Mutations in a minibinder against a Jatrophihabitans DNA methyltransferase

A valine set between two glutamates, at the end of a helix, marked the site addressed on this DNA methyltransferase from Jatrophihabitans. The sequence used may represent a single domain of the enzyme. All structures and binding effects described here were computed, and none was measured.

Target sequence: MALHQAILRCVESIPRGRVMSYGDIAEYCGANTPRLVGHVLRVDGGTVPWHRVVRADGSLATHKSDHQRELLEVEGVRFRGERVDIARYRWDGAQSTVARSRASCSRSSCSATGTA

Starting design, a helical minibinder of 76 residues: SREREEFYRLRNRFPEMFDRMERIARRRGGIELFNVYRVMRFRGVDFDRLYELYRRSRRRFERVIEHYVREAERLF

Predicted complex (target, then binder):
């Protein structure tokens, strides 16, 4: 219930032209597994930009992958083969002016092993 | 309104693409193209990138437009 809504709100917050992985969202929301994120998006994701959620390696969900690719491309996301260039388009989750100031720790440097 | 002015500016810039979009919208139940445009803007569609898709593949373009037409039908 509360976790379900937190996942949907996180996905709704992803800016156009940016992506998050299922694992990124699970970690952000405190979900135990990325599979829960996938489940929530399958059952309730129709009203949020679900196409902005990709696998950690930039690959797309199998049964909607052509459609997801098309939606990402019209937002300006580029692909390397069948994968989103995730290093370029990954969103860090802290884009408000206030949040940016307080979230000065970069995701790549705060926890190189435990949270990646 | 400002939103409607921008719609007409883009339609003038990409007239054939917008005519195609309008034909798709009529086919599916007659929702106004302007309302489809508002949904596409809200969802972050870049109309230059959309035009690149339109030139590259009519079939893929229509799939994207149908997606936003269906969403607009739910909202309007």
């Amino acid at each position: 219930m509360a976790l379900h809504q937190a996942i949907l709100r996180c996905v709704e917050s992803i800016p156009r032209g940016r992506v998050m992985s299922y694992g990124d969202i699970a970690e952000y929301c405190g979900a135990n597994t990325p599979r829960l994120v996938g489940h929530v998006l399958r059952v309730d994701g129709g009203t949020v930009p679900w196409h902005r959620v990709v696998r950690a390696d930039g690959s797309l969900a199998t049964h909607k992958s052509d459609h997801q690719r098309e939606l990402l491309e019209v937002e300006g996301v580029r692909f390397r083969g069948e994968r989103v260039d995730i290093a370029r388009y990954r969103w860090d989750g802290a884009q408000s002016t206030v949040a940016r100031s307080r979230a000065s720790c970069s995701r790549s440097s705060c926890s190189a092993t435990g949270t990646a | 309104s400002r939103e409607r002015e921008e719609f007409y500016r883009l339609r003038n810039r990409f007239p054939e693409m917008f005519d195609r979009m309008e034909r798709i919208a009529r086919r599916r139940g007659g929702i106004e193209l302007f309302n489809v445009y508002r949904v596409m803007r809200f969802r972050g569609v870049d109309f230059d990138r959309l035009y690149e898709l339109y030139r590259r593949s009519r079939r893929r373009f229509e799939r994207v437009i149908e997606h936003y037409v269906r969403e607009a039908e739910r909202l309007f």

Each candidate was made from the best design so far and compared with it. Mutations always refer to the binder.

The first candidate, V45R, altered a loop valine that rested against target Val74. It ranked lower than the starting design and could not be placed reliably on the target. A long, charged side chain was probably a poor substitute in a small nonpolar contact.

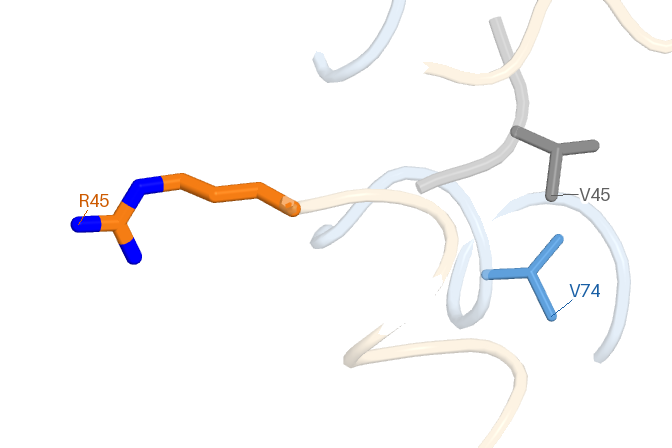
V45R overlaid on the earlier pose, with the old side chain in gray, the new one in orange and target Val74 in blue. These views use one predicted model apiece and draw its polar contacts as dashes; the text goes by what most predictions agree on, which may be fewer bonds.

D46G removed the side chain of the next loop residue, whose backbone formed a hydrogen bond with that of target Val74. The mutation was predicted to weaken binding, and the binder's position became uncertain. Glycine can make the same backbone bond, so the cost may have come from a more flexible loop.

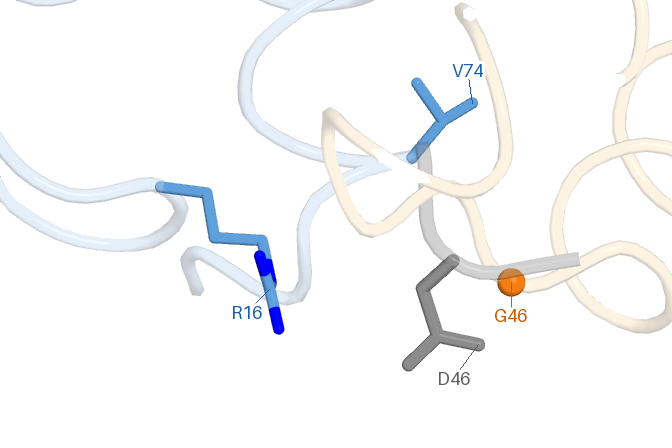
D46G with target Arg16 and Val74.

In helix 5, H67Y replaced a histidine that lay against target His67 and Leu71. The ranking was essentially unchanged. The tyrosine touched the same residues, suggesting that either ring could cover this surface.

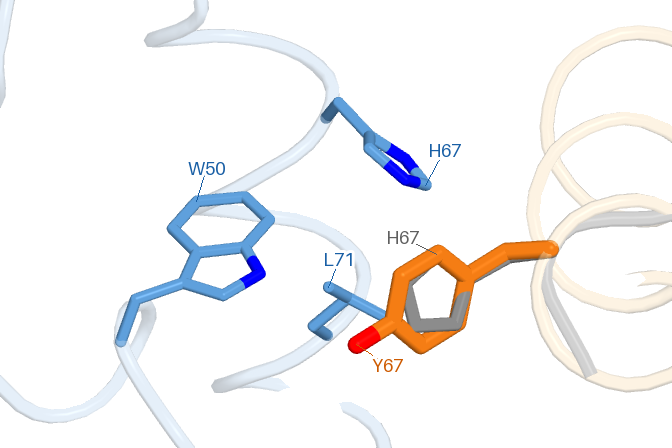
H67Y beside target Trp50, His67 and Leu71.

L50I changed a helix 4 leucine that only grazed target Val74. This candidate ranked worse, with no dependable model of the complex. So faint a contact did not explain the loss, although the altered shape may have disturbed local packing.

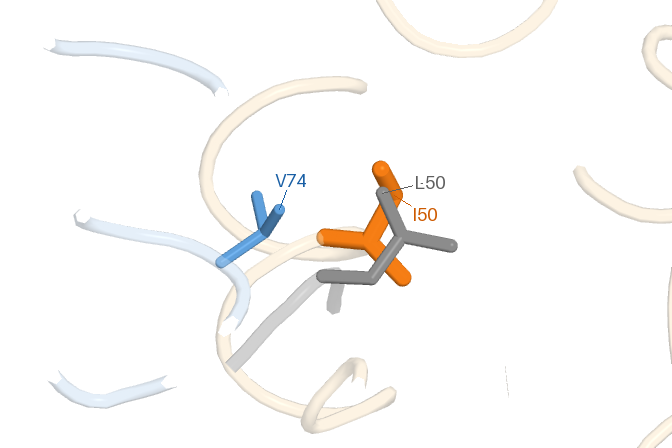
L50I near target Val74.

Y68R put arginine in place of a helix 5 tyrosine that leaned on target Leu71. The result was expected to be a weaker binder. Its placement was unresolved, plausibly because a flexible cation covers a leucine less well than an aromatic ring does.

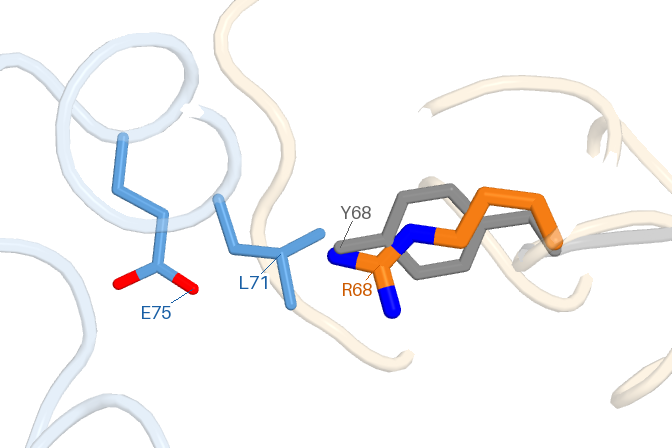
Y68R overlaid on the earlier pose, with target Leu71 and Glu75.

Binder Arg56, in helix 4, formed a salt bridge with target Glu73 and was exchanged in R56M. The candidate ranked about level with the starting design. Methionine made no persistent contact with the target, so the salt bridge appeared to contribute little.

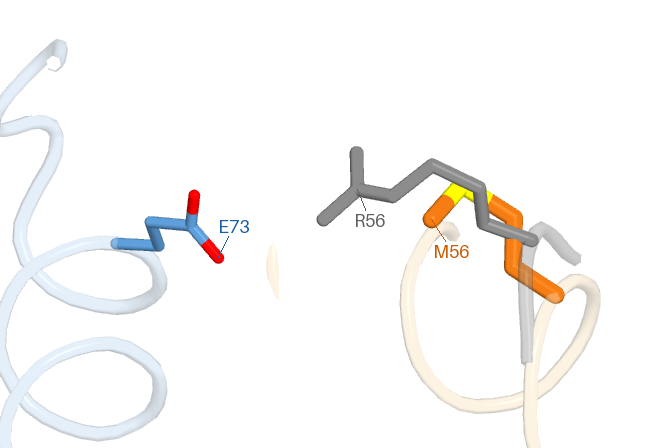
R56M with target Glu73.

R4M changed a helix 1 arginine that had no lasting contact with the target. Predicted binding stayed much the same. The methionine did not engage the target either, as suited a position outside the interface.

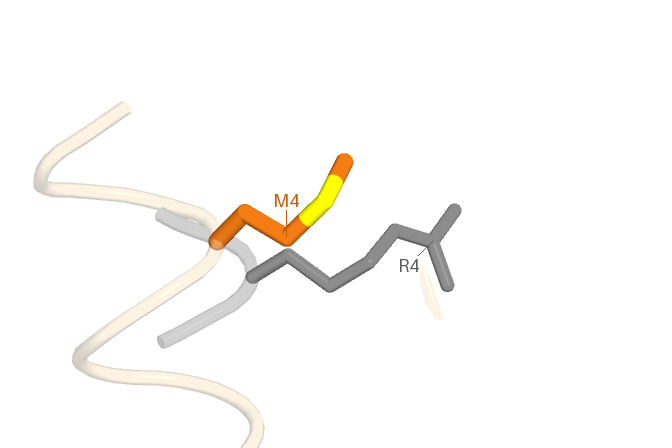
R4M, with no target residue close enough to draw.

The next candidate combined R11M, R43M, H67S and L75I. Binder Arg43, in helix 3, formed a salt bridge with target Glu12 and a hydrogen bond to the backbone of Thr47, while its own backbone bonded to target Arg52. Binder His67 touched target His67 and Leu71, whereas binder Arg11 and Leu75 had no regular partners on the target. The combination ranked lower and yielded no trustworthy pose. Loss of the Arg43 or His67 side chain from the binder was the likeliest cause, but the effects could not be separated.

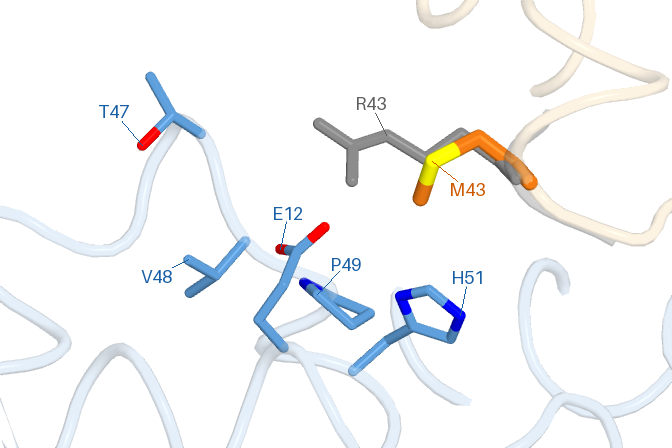
R43M overlaid on the earlier pose, with target Glu12, Thr47, Val48, Pro49 and His51.

Y37F removed the hydroxyl from a helix 3 tyrosine with no stable target contact. It made no appreciable difference to the ranking. Phenylalanine also stayed out of the interface, and the hydroxyl seemed dispensable.

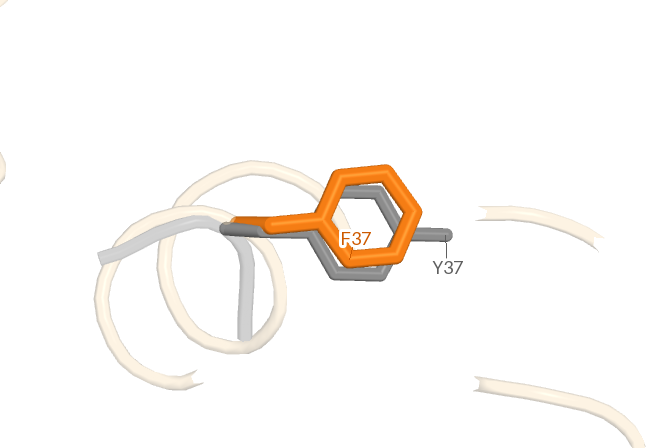
Y37F, with no target residue near enough to show.

D46Y placed an aromatic ring on the loop residue whose backbone bonded to target Val74. This candidate ranked about the same, although its pose was doubtful. The aspartate's charge therefore seemed unnecessary, but survival of the backbone bond could not be established.

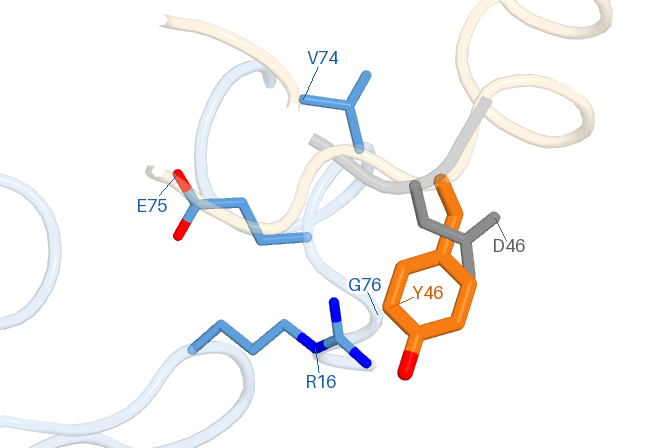
D46Y with target Arg16, Val74, Glu75 and Gly76.

R60E reversed the charge of a helix 5 arginine that lay along target Glu70 and formed a salt bridge with it. Weaker binding was predicted, and no clear arrangement of the complex emerged. The new carboxylate was probably repelled by this acidic face of the target. No mutation had been retained up to this point.

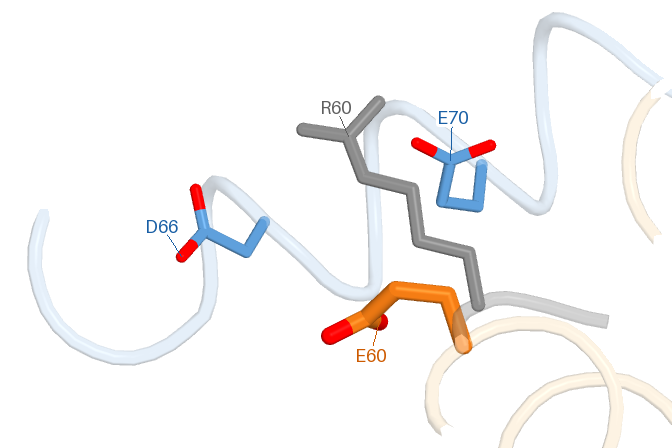
R60E with target Asp66 and Glu70.

E71L replaced a helix 5 glutamate that had no consistent partner on the target. The candidate ranked far higher and became the best design so far. The binder's new Leu71 settled against target Thr47. Leucine probably supplied a nonpolar surface for this target loop where a carboxylate had offered little, and it may also have steadied the binder's helix.

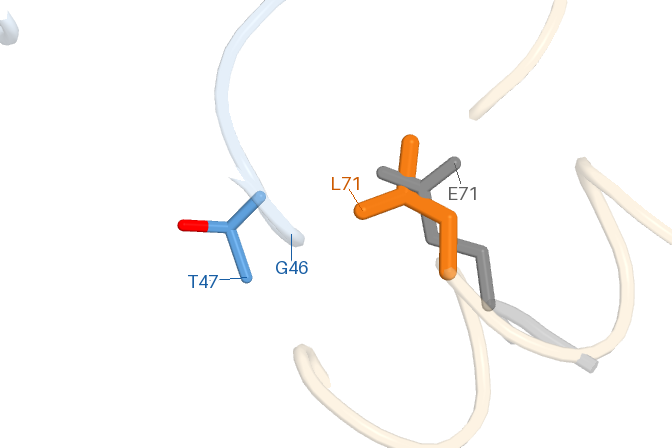
E71L beside target Gly46 and Thr47.

On that background, R43H, R49T, V64S and R74E were introduced together. Binder Arg43 now touched target Pro49 while keeping its hydrogen bonds to Thr47 and Arg52. Binder Arg49, in helix 4, lay on target Val74 and Gly76, close to Arg78. In helix 5, Val64 met target Glu70 and Leu71, and binder Arg74 covered target Gly46 and Thr47. The candidate ranked far worse and had no reliable pose. Shortening side chains across so much of the interface probably stripped away packing, though no single mutation could be blamed.

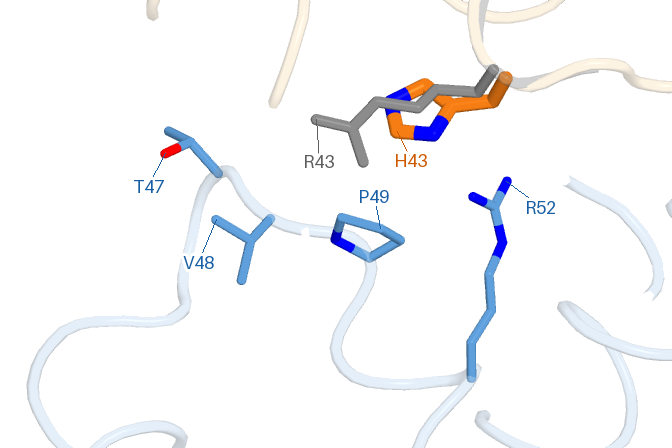
R43H overlaid on the earlier pose, with target Thr47, Val48, Pro49 and Arg52.

Another candidate carried V45T, R63H, L71I and R74M. Binder Val45 had touched target Val74, binder Arg63 had paired with target Glu70, and binder Leu71 and Arg74 had rested on the target loop at Thr47. It was expected to be a much weaker binder, and its contacts could not be assigned. Added polarity at position 45, a lost salt bridge or a β-branched residue in helix 5 could each have contributed.

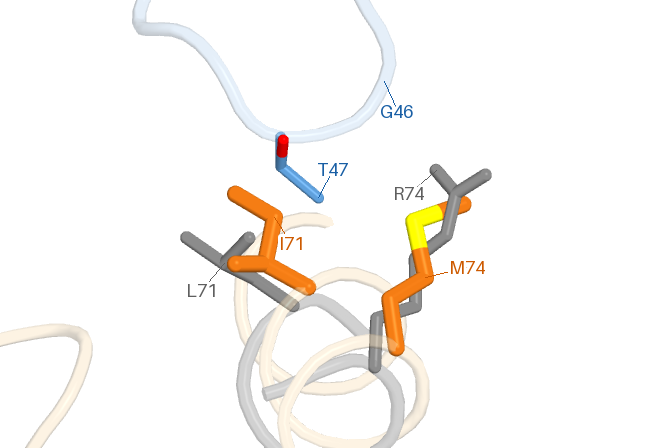
R74M and L71I with target Gly46 and Thr47.

R43D alone changed the arginine that contacted target Thr47, Pro49 and Arg52. It was predicted to weaken binding greatly, leaving the binder without a well-defined position. Aspartate is much shorter and cannot donate a side-chain hydrogen bond to a backbone carbonyl, so it probably lost both the bond to target Thr47 and the packing against Pro49.

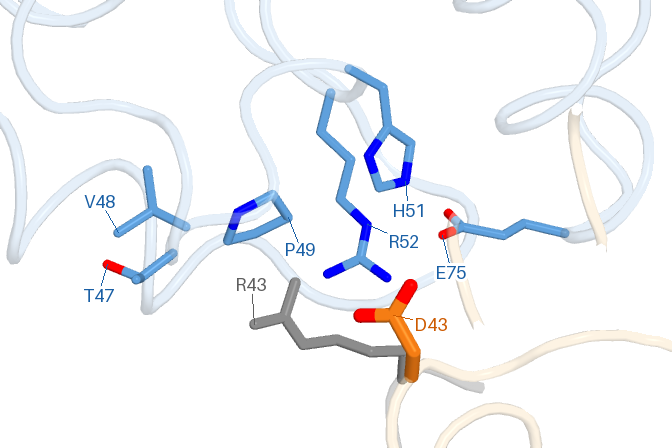
R43D with target Thr47, Val48, Pro49, His51, Arg52 and Glu75.

R49L replaced the helix 4 arginine that lay over target Val74 and Gly76, near the positive charge of target Arg78. This candidate ranked higher, and the mutation was carried forward with E71L. Leucine kept the Val74 contact without the like-charge encounter, a plausible source of the gain. Elsewhere, binder Leu53 came against target Glu70, and binder Arg63 lost its salt bridge to that glutamate.

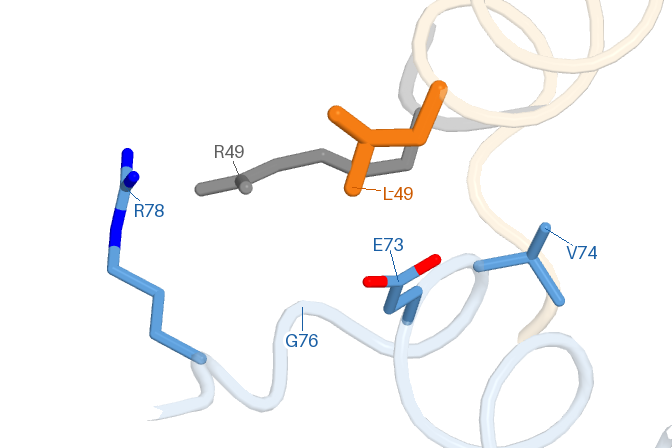
R49L with target Glu73, Val74, Gly76 and Arg78.

D46W put tryptophan at the loop position that shared a backbone hydrogen bond with target Val74. The candidate ranked far lower, and the complex could not be modelled with confidence. Because tyrosine had been tolerated in the starting design, bulk alone was an incomplete explanation. The larger indole or the changed background may have mattered, but the contacts did not settle this.

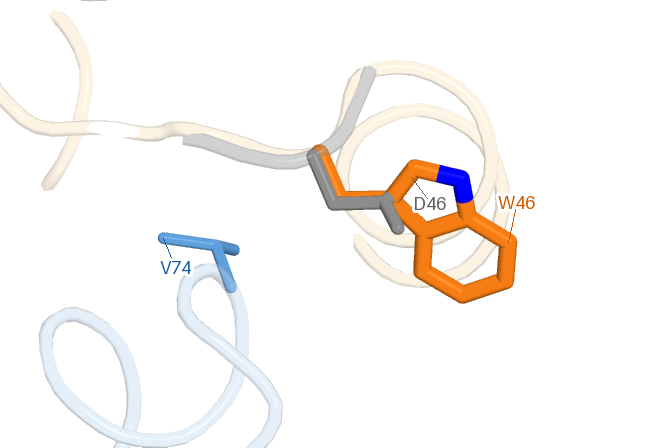
D46W overlaid on the earlier pose, with target Val74.

L50V, L53M, R63K and E66R were then made together. In helix 4, Leu50 now rested on target Val74 and Leu53 on target Glu70. In helix 5, Arg63 formed a salt bridge with target Asp66 and touched target His67, while binder Glu66 had no sustained contact. The set was predicted to strengthen binding, and all four mutations entered the best design so far.

Binder Val50 stayed on target Val74, and binder Met53 spanned target Glu70 and Val74. Lys63 kept the arginine's contacts and added a hydrogen bond to the backbone of target Asp66, whereas binder Arg66 found no steady partner. Binder Val64 also reached target Val74, and binder Arg60 gained a salt bridge to target Glu73 while approaching the like-charged Arg69. Fuller enclosure of the target valine and better pairing with the acids may have helped, but no mutation could be credited individually.

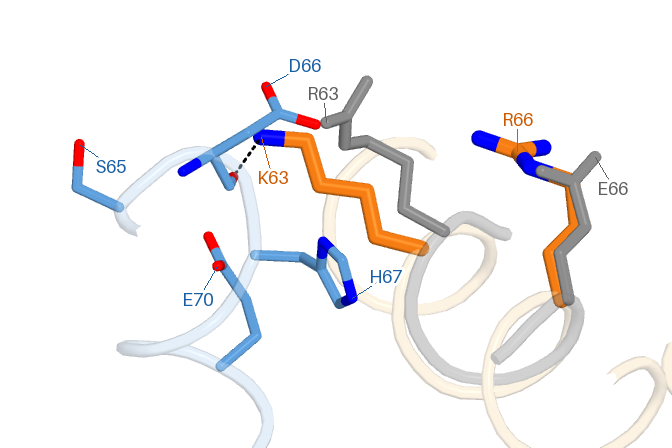
R63K and E66R with target Ser65, Asp66, His67 and Glu70.

R74L changed the helix 5 arginine lying across target Gly46 and Thr47. The ranking hardly moved, and the mutation was not retained. Leucine touched only Thr47, suggesting that a positive charge was not required there.

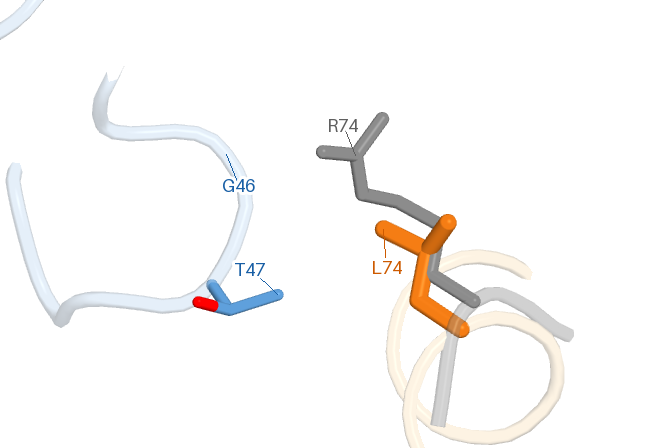
R74L beside target Gly46 and Thr47.

The best design overall carried R49L, L50V, L53M, R63K, E66R and E71L. It ranked far higher than the starting design, and its interface was predicted with confidence.

Final design: SREREEFYRLRNRFPEMFDRMERIARRRGGIELFNVYRVMRFRGVDFDLVYEMYRRSRRRFEKVIRHYVRLAERLF

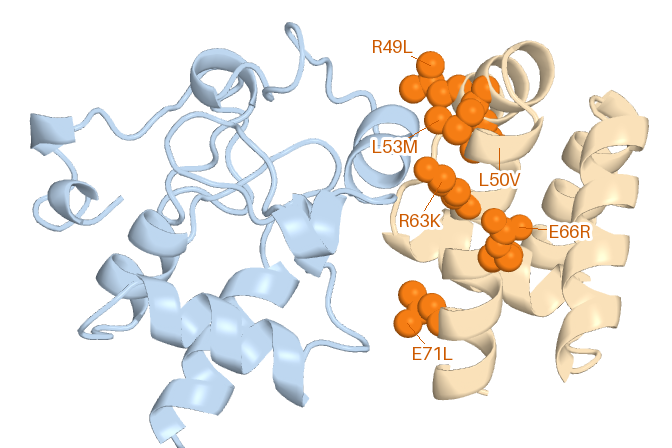
The final complex, with the target in pale blue, the binder in pale orange and side chains that differ from the start as orange spheres.

Taken together, the predictions favored a nonpolar enclosure for target Val74, built from binder Val45, Leu49, Val50, Met53 and Val64, with a backbone hydrogen bond from Asp46. At the target's Thr47 loop, they favored leucine at binder position 71 and arginine at 43, which offered both reach and hydrogen bonding. Either arginine or leucine served at binder position 74. Target Leu71 was covered by rings, with histidine or tyrosine at binder position 67 and tyrosine at 68. Positive side chains at binder positions 60 and 63 complemented target Asp66, Glu70 and Glu73, whereas the salt bridge from position 56 appeared optional.

The predictions disfavored acidic residues at binder positions 43, 60 and 71, arginine in place of the packing residues at 45 and 68, and arginine at 49 beside target Arg78. They also argued against glycine or tryptophan at binder position 46, and against isoleucine at 50, although valine there was accepted as part of a combination. The favored binder kept charge away from the target's nonpolar patches and placed positive side chains opposite its acids.